Reading the interface of a minibinder and a Perkinsus olseni protein

The target is a peptidase A1 domain-containing protein from Perkinsus olseni, possibly just one domain of it. The starting design is a 72-residue minibinder that lays two helices against it. All structures here are modelled, so every effect on binding is a prediction and none is a measurement.

Target sequence: MDVGRFVHRSGFFNITYDVNEKGQIMIGFTSIGPPPPGSPAGTPPDFQGNFFGYYSLSRVSGHTYAVGSDADVRSWYGSFAHQLRRADAARAHETLAGIQTGDLTTLTYTSGDTFTTEFRDETIEFMRVAESFTPGVFEYAESVAPYFKLTYLIRDDGIVGIQASCNRRRTSQMPFRLSRRDKGRPYLYYELESAGRGTLDQLLYMVNIVCPRTYLLHDDLSHVVFATSDTIYVTLGGVRLSLTRTK

Starting binder: SIEEELEKYRKEMREIEKKMNKVMDKLEELARKSGGKNLDKKKFNKLLYEHAKLLEEYQKVREKEEKALAKL

This is the structural model for those sequences.
Amino acid sequence: MDVGRFVHRSGFFNITYDVNEKGQIMIGFTSIGPPPPGSPAGTPPDFQGNFFGYYSLSRVSGHTYAVGSDADVRSWYGSFAHQLRRADAARAHETLAGIQTGDLTTLTYTSGDTFTTEFRDETIEFMRVAESFTPGVFEYAESVAPYFKLTYLIRDDGIVGIQASCNRRRTSQMPFRLSRRDKGRPYLYYELESAGRGTLDQLLYMVNIVCPRTYLLHDDLSHVVFATSDTIYVTLGGVRLSLTRTK
Amino acid sequence: SIEEELEKYRKEMREIEKKMNKVMDKLEELARKSGGKNLDKKKFNKLLYEHAKLLEEYQKVREKEEKALAKL
């Protein structure tokens, strides 16, 4: 279960899931409605947001997770139906604005960055909204020999020092610069660029010397997803690694 | 044909919805970033009016689509 912020957009409203490292969700519904009754002429439209959580997620099967019994789902539906009607996003005469029993309670991951759920007789898709980078130290560490450890030291100027170790051997810390990708959309990831001496290929070569691996891919380590303030994702050997903030 | 007319209106609605999504993203970013205390109200209200204009355009095209659909 990948953590972070995931959004479904419709133009009239947005639905947000925030998935945390404790396996919990907060669900949010934002919309725009008419100005409050009695407002002066020219009052701008009313921006509304309602948020419920945190609630436990339990794995049902494969990549599917369900909200636990601690969630008051009927309260969600009442609030969201009100917002849908005010946003002119619901058809006349729809009970609960078309919200069906079980809506929004089951998340099926379709990738580390996307999942689907049922809503108003449709399968709707959620896409990660990655955060801007934050300075700190993020680590992935294996608890079995050769005790592989991967460290990303992220400075506030966007320079990233990367170091790998196995069995007390370690690479030099190599510097790179974070470069934002997908300027026309929410930040989905950062890409590493050289920040002085050294290239990504040289880093991967040194990683292989220190930690011989049977499976390194061309773009390993180069794409960084800032999922939460405490978790980043990178790829190594076709596998997404979760690095946790230690500082 | 009526079918071609309907697809034209649906395409127009999809394009307006894309613009509405961009405005919604900006509104959410401003609200999240400010925490409610440092909100740039002038920019926030400008975006709300922009969304209202886009919604009005959408509703006009939807009305045309509904009228065309009634002819089937």

The binder's first helix runs past the target's Ser10 to Phe13 loop and neighbouring strands, with binder Asp25 pairing with target Arg9. The second helix covers target Phe12, Ile32, Pro44, Pro45 and Phe47, and forms salt bridges to target Asp88 and Arg91. Each mutant carries substitutions in the binder and is made from the incumbent, the best design so far.

Problem: How would you describe the predicted impact of p.Glu17Asp+p.Leu27Phe+p.Phe44His+p.Leu48Ala on binding?

Solution: Strongly negative, with no reliable pose. In the incumbent, binder Leu27, Phe44 and Leu48 gather around target Phe47, and Leu48 also reaches target Ile32, Pro44 and Pro45. Alanine probably leaves a hollow in this nonpolar cluster, though the changes cannot be judged separately.

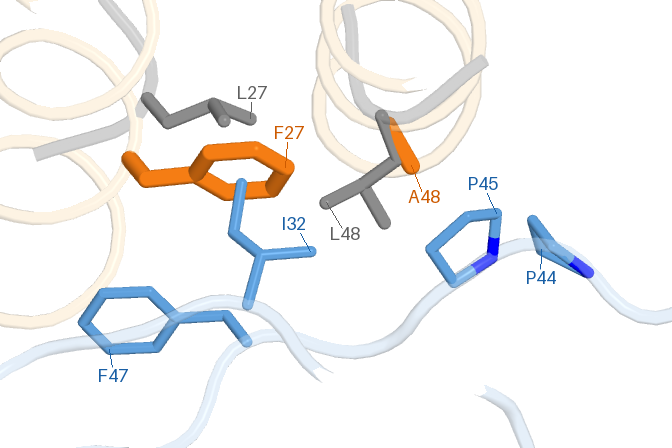
Binder p.Leu48Ala and p.Leu27Phe near target Ile32, Pro44, Pro45 and Phe47, with old side chains gray, new ones orange and target residues blue. The close-ups each come from a single predicted structure, whose polar contacts are dashed; the description keeps to bonds found in a majority of the models.

Problem: Is modelled complex formation favoured or disfavoured by p.Glu28Leu+p.Gln59His?

Solution: Disfavoured. Binder Leu28 rests against target Asn14, Thr30 and Phe47 but cannot make glutamate's hydrogen bonds to the first two, which suggests this spot prefers a polar partner. Binder His59 keeps a hydrogen bond to target Asp88, while binder Arg62 loses its salt bridge there.

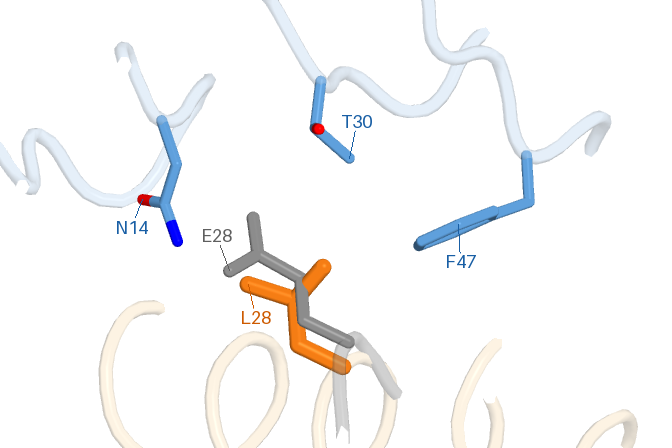
Binder p.Glu28Leu beside target Asn14, Thr30 and Phe47.

Problem: Is p.Glu17Ala+p.Arg32His+p.Phe44His+p.Glu66Gly predicted to be harmful or helpful?

Solution: Harmful, apparently. Binder Ala17 gives up target Ser10 and only grazes target Gly11, and Gly66 cannot pair with target Arg91. The binder's links to target Asp88 also go. Binder His44 still meets target Phe47, and His32 eases a like-charge encounter with target Arg5, but the lost polar contacts seem to matter more.

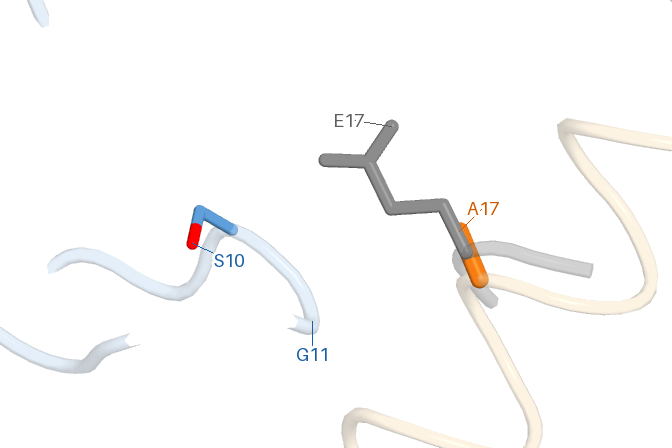
Binder p.Glu17Ala beside target Ser10 and Gly11.

Problem: Does p.Asn21Ser+p.His51Tyr favour binding in the model, or disfavour it?

Solution: Favours it, and this mutant becomes the incumbent. Binder Tyr51 retains histidine's hydrogen bond to the backbone of target Gly11 and its contact with target Ile32, where a larger ring may fit more snugly. Binder Ser21 loses asparagine's bond to that backbone, but binder Glu17 now reaches target Phe12 and binder Asp25 bonds to target Asn14. Neither substitution can claim the gain alone.

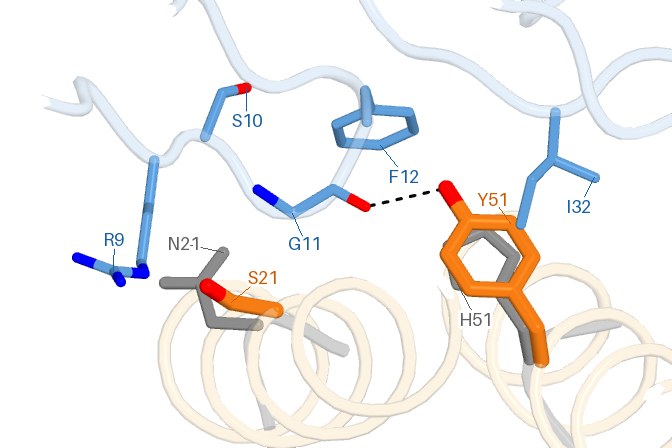
Binder p.His51Tyr and p.Asn21Ser with target Arg9, Ser10, Gly11, Phe12 and Ile32.

Problem: Tell me plainly whether p.Asp25Ser+p.Glu28Gln+p.Ala31Met+p.Arg32Trp helps or harms predicted binding.

Solution: It helps, and all four substitutions are carried forward in a new incumbent. Binder Trp32 replaces a positive charge near target Arg5 with a ring lying against target Arg5 and Val7, plausibly turning repulsion into packing. Binder Gln28, whose amide both donates and accepts hydrogen bonds, adds target Thr16 to its partners Asn14 and Thr30. Binder Met31 offers target Phe47 a longer nonpolar side chain. Binder Ser25 trades the salt bridge to target Arg9 for a hydrogen bond, and Ser21 now bonds to the backbone of target Ser10.

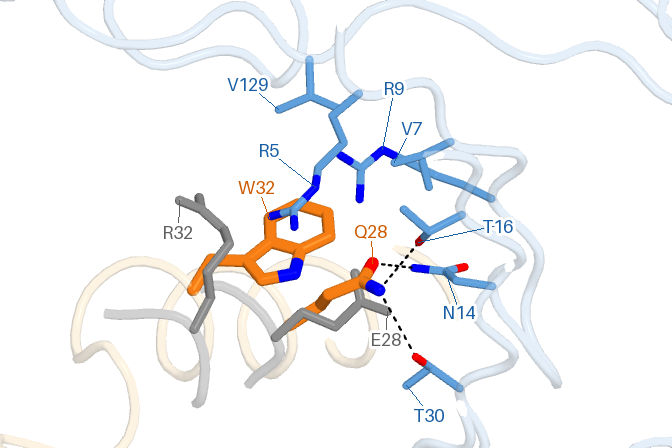
Binder p.Glu28Gln and p.Arg32Trp with target Arg5, Val7, Asn14, Thr16 and Thr30.

Problem: The claim is that p.Met20Asn+p.Trp32Leu+p.Phe44Tyr+p.Tyr58Phe gives a better predicted binder than the incumbent. Agree or disagree?

Solution: Disagree; it fares far worse and finds no dependable placement. Binder Met20 and Tyr58 had both covered target Phe12, which polar asparagine would suit poorly. Leucine also offers target Arg5 and Val7 less surface than tryptophan. Without a pose, these remain guesses.

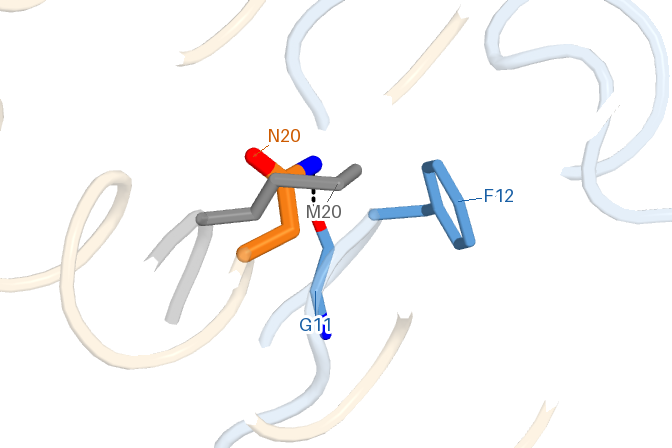
Binder p.Met20Asn beside target Gly11 and Phe12.

Problem: What impact would you expect p.Ser21His+p.Met24Trp+p.Ser25Leu+p.Trp32Tyr to have on binding?

Solution: A very negative one, most likely. Binder Trp24 spreads across target Phe13, Asn14, Thr30, Ser31, Ile32 and Phe47, but the pose shifts. The serines' hydrogen bonds to target Ser10 and Arg9 vanish, and binder Tyr32 lands on target Met26 and Phe51. The added bulk may push the helix out of place, so a well-connected residue need not mean a better interface.

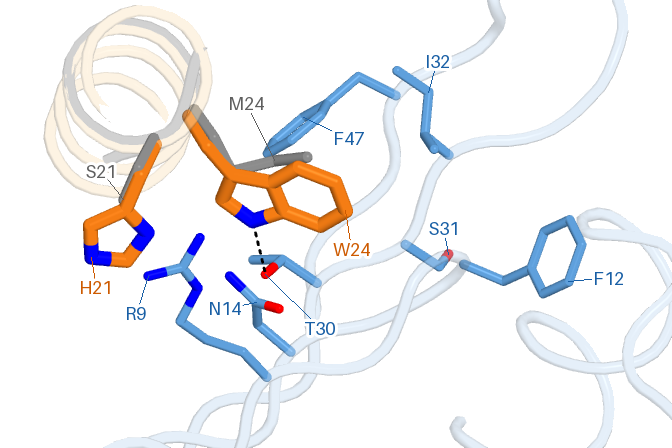
Binder p.Met24Trp and p.Ser21His near target Arg9, Phe12, Asn14, Thr30, Ile32 and Phe47, with the old binder laid onto the new pose.

Problem: Does the model show complex formation favoured or disfavoured by p.Ser25Asp+p.Gln28Glu+p.Trp32Arg+p.Leu55Val?

Solution: Disfavoured. Three substitutions restore starting residues. The salt bridge to target Arg9 returns, but so does the like charge near target Arg5, and the bond to target Thr16 is lost. Binder Val55 also falls short of target Phe12, so the reversions may not be the whole cause.

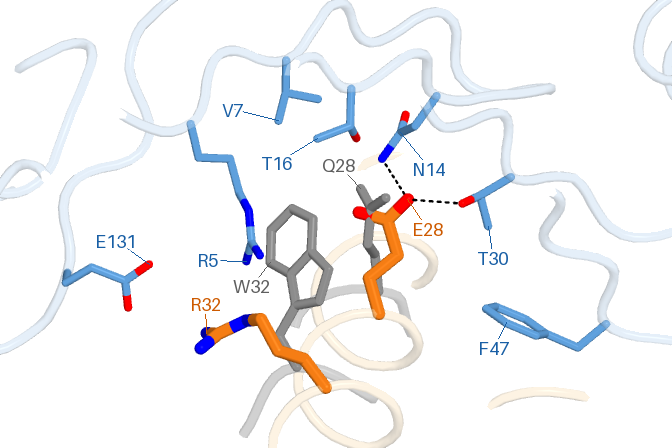
Binder p.Gln28Glu and p.Trp32Arg with target Arg5, Val7, Asn14, Thr16 and Thr30.

Problem: Is p.Glu17Asp+p.Met24Phe harmful or helpful to modelled binding?

Solution: Harmful, apparently. Binder Asp17 bonds to the backbone of target Gly11 but leaves target Phe12. Binder Phe24 touches a broad patch, yet binder Gln28 loses target Thr16, Asn45 loses target Pro44, and Leu48 loses target Phe47. A rigid ring at position 24 may disturb its neighbours.

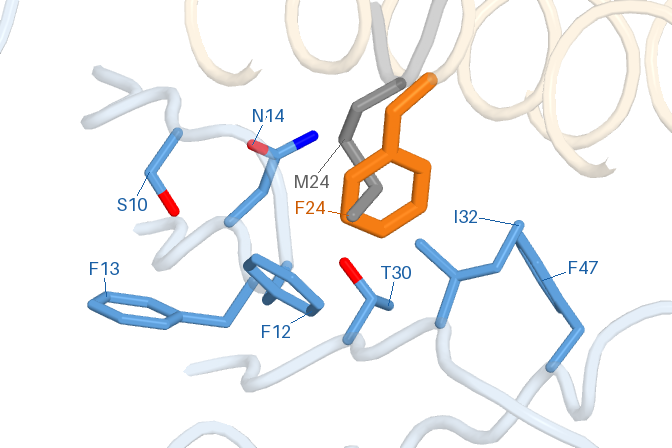
Binder p.Met24Phe among target Phe12, Phe13, Asn14, Thr30, Ile32 and Phe47.

Problem: Is p.Trp32Gln+p.Leu48Met+p.Tyr49Ser+p.Tyr58Lys expected to favour binding or disfavour it?

Solution: Disfavour it heavily; the model cannot settle on a pose. The binder sheds rings that lay against target Arg5 and Val7, against Phe12, and along the Gly42 to Pro45 loop, where binder Tyr49 also made a backbone hydrogen bond. Flexible or small polar residues probably cannot replace that surface.

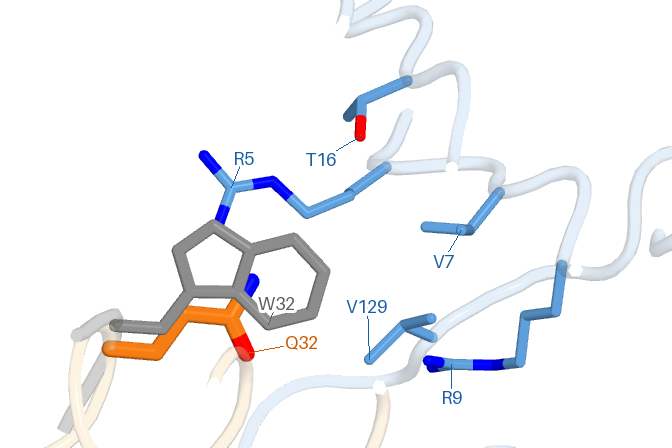
Binder p.Trp32Gln near target Arg5 and Val7, with the mutant laid onto the earlier design's pose.

Problem: Plainly put, does p.Ser21Asn+p.Tyr58Val help or harm predicted binding?

Solution: It harms it greatly. Binder Asn21 swaps a backbone bond at target Ser10 for one at Gly11, Val58 still touches target Phe12, and binder Glu17 loses target Gly11. These modest changes do not explain so large a drop, although valine is much smaller than tyrosine and less suited to a helix.

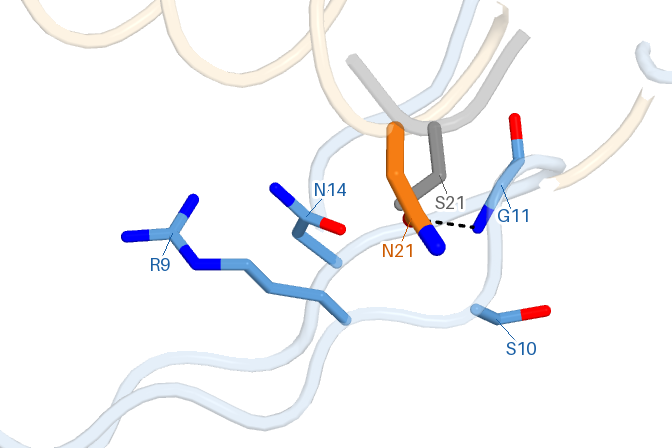
Binder p.Ser21Asn beside target Arg9, Ser10 and Gly11.

Problem: Someone claims that p.Ser21Asn+p.Ser25Glu+p.Leu27Met+p.Asn45His beats the incumbent in predicted binding. Agree or disagree?

Solution: Disagree; it is far worse, with no trustworthy pose. Both binder serines that bonded to target Ser10 and Arg9 grow larger, and the residues against target Phe47 and Pro44 change too. Crowding is possible, but the starting design accommodated Asn21, so the cause is unclear.

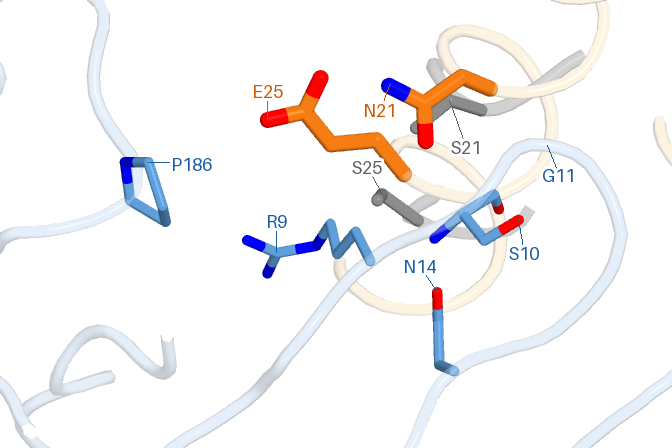
Binder p.Ser21Asn and p.Ser25Glu near target Arg9, Ser10, Gly11 and Asn14.

Problem: How would you describe the computed effect of p.Tyr51Ser+p.Arg62Ala on binding?

Solution: Sharply negative. Binder Ser51 no longer bonds to the backbone of target Gly11 and merely brushes target Ile32 and Pro45. Binder Ala62 gives up the salt bridge and backbone bond at target Asp88. Both side chains seem too short for these jobs, and binder Ser21 also lets go of target Ser10.

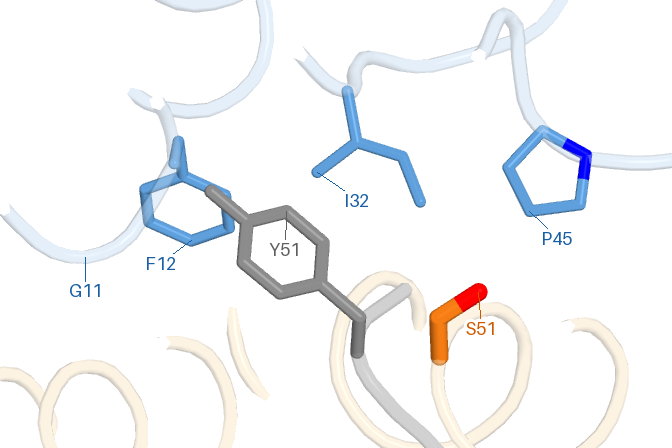
Binder p.Tyr51Ser with target Gly11, Phe12, Ile32 and Pro45.

Problem: Is predicted complex formation favoured or disfavoured by p.Met24Tyr+p.Phe44Leu+p.Leu48Val+p.Arg62Ala?

Solution: Strongly disfavoured, and no convincing pose emerges. The binder's side chains at 44 and 48, which met target Phe47, shrink, while a ring replaces Met24 beside target Ile32. The charge facing target Asp88 goes as well. Any of these could contribute.

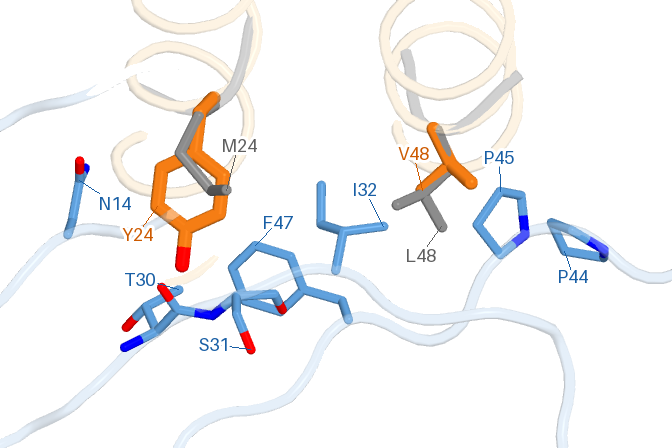
Binder p.Met24Tyr and p.Leu48Val near target Ser31, Ile32, Pro44, Pro45 and Phe47, with the mutant laid onto the earlier design's pose.

Problem: Would you predict p.Gln28His+p.Glu29Leu to be harmful or helpful?

Solution: Harmful, it appears. Binder His28 keeps the hydrogen bond to target Thr16 but loses those to target Asn14 and Thr30, and binder Trp32 slips off target Val7. Binder position 29 makes no lasting target contact before or after, so the lost amide is the likelier cause.

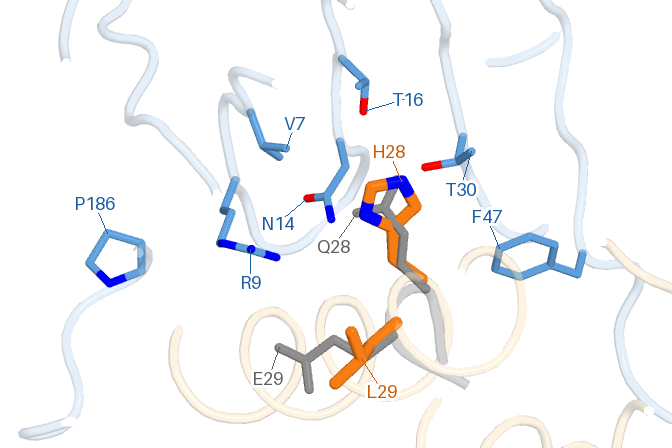
Binder p.Gln28His and p.Glu29Leu near target Val7, Asn14, Thr16 and Thr30.

Problem: Does p.Met24Leu+p.Ala52Ile favour or disfavour modelled binding?

Solution: Neither, it seems, and the incumbent stays. Binder Leu24 keeps target Ile32 and picks up target Phe13 and Asn14, while Ile52 settles against target Pro45. However, binder Leu48 loses target Pro44, and Tyr49 loses target Gly42 and Thr43. Gains and losses may cancel.

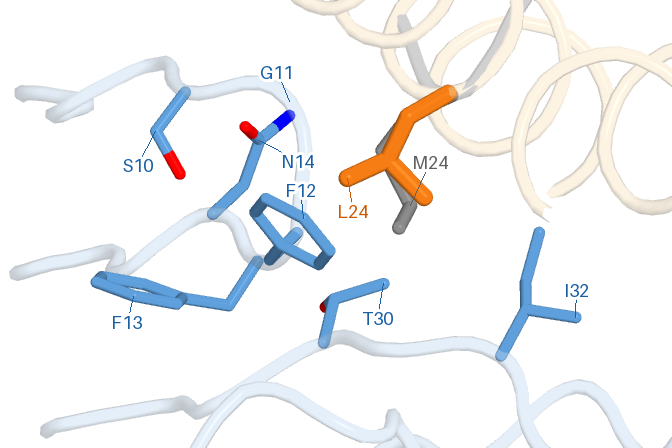
Binder p.Met24Leu near target Phe13, Asn14 and Ile32.

Problem: Tell me plainly whether p.Met20Ala+p.Met24Glu+p.Leu27Phe+p.Arg62Gly is predicted to help or harm binding.

Solution: Harm it badly, leaving no credible pose. Binder Glu24 would put a charge against nonpolar target Ile32, and Ala20 would cover less of target Phe12. Binder Gly62 cannot pair with target Asp88 and may loosen its helix. These liabilities cannot be separated from one another or from binder Phe27.

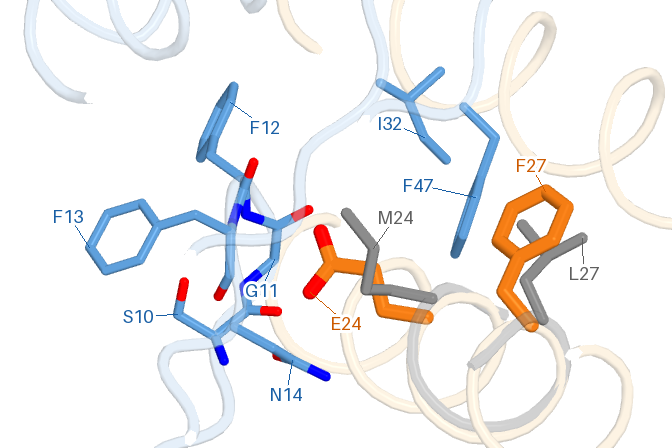
Binder p.Met24Glu and p.Leu27Phe near target Phe13, Asn14, Ile32 and Phe47, with the mutant laid onto the earlier design's pose.

Problem: The claim is that p.Tyr51Phe+p.Tyr58Arg improves on the incumbent's predicted binding. Agree or disagree?

Solution: Disagree; it does far worse. Binder Phe51 still meets target Ile32 but lacks the hydroxyl that bonded to the backbone of target Gly11. That bond may matter, since histidine also made it and serine did not. Yet binder Arg58, though still touching target Phe12, replaces an aromatic ring and could share the blame.

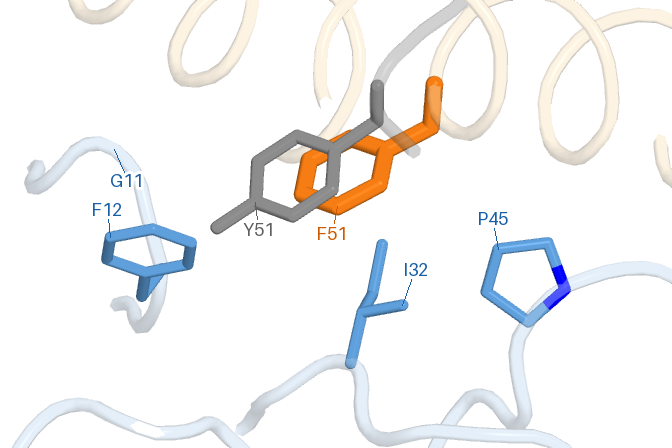
Binder p.Tyr51Phe with target Gly11, Phe12, Ile32 and Pro45.

The best design overall carries p.Asn21Ser+p.Asp25Ser+p.Glu28Gln+p.Ala31Met+p.Arg32Trp+p.His51Tyr. Its predicted binding is far better than the starting design's, and its interface is modelled with confidence.

Final binder: SIEEELEKYRKEMREIEKKMSKVMSKLQELMWKSGGKNLDKKKFNKLLYEYAKLLEEYQKVREKEEKALAKL

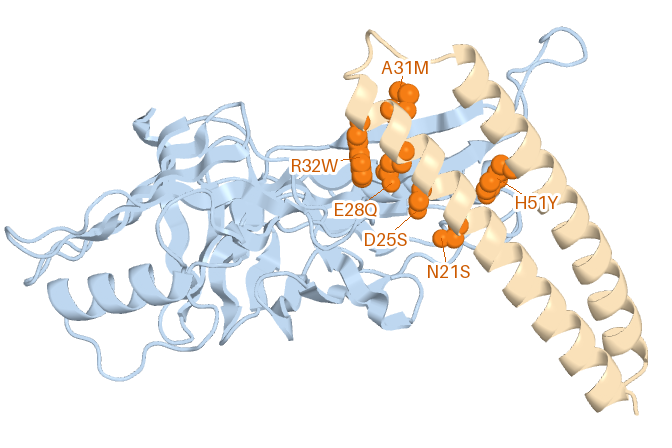
The whole final complex, with the target pale blue, the binder pale orange and side chains that differ from the start as orange spheres.

Because substitutions always came in groups, preferences at single positions are inferences. The predictions favour a nonpolar core, with binder Leu27, Met31, Phe44 and Leu48 around target Phe47, and binder Met20, Leu55 and Tyr58 over target Phe12. Binder position 24, against target Ile32, appears to suit methionine or leucine.

Around that core, they favour well-placed hydrogen bonds: binder Gln28 to target Asn14, Thr16 and Thr30, binder Tyr51 and Tyr49 to the backbones of target Gly11 and Gly42, and small serines at binder 21 and 25 to target Ser10 and Arg9. At the edges, they favour binder Trp32 against target Arg5 and Val7, and binder Arg62 and Glu66 opposite target Asp88 and Arg91. They weigh against a ring or charge at binder 24, a positive charge near target Arg5, shortened core side chains, and losing either tyrosine at binder 51 and 58.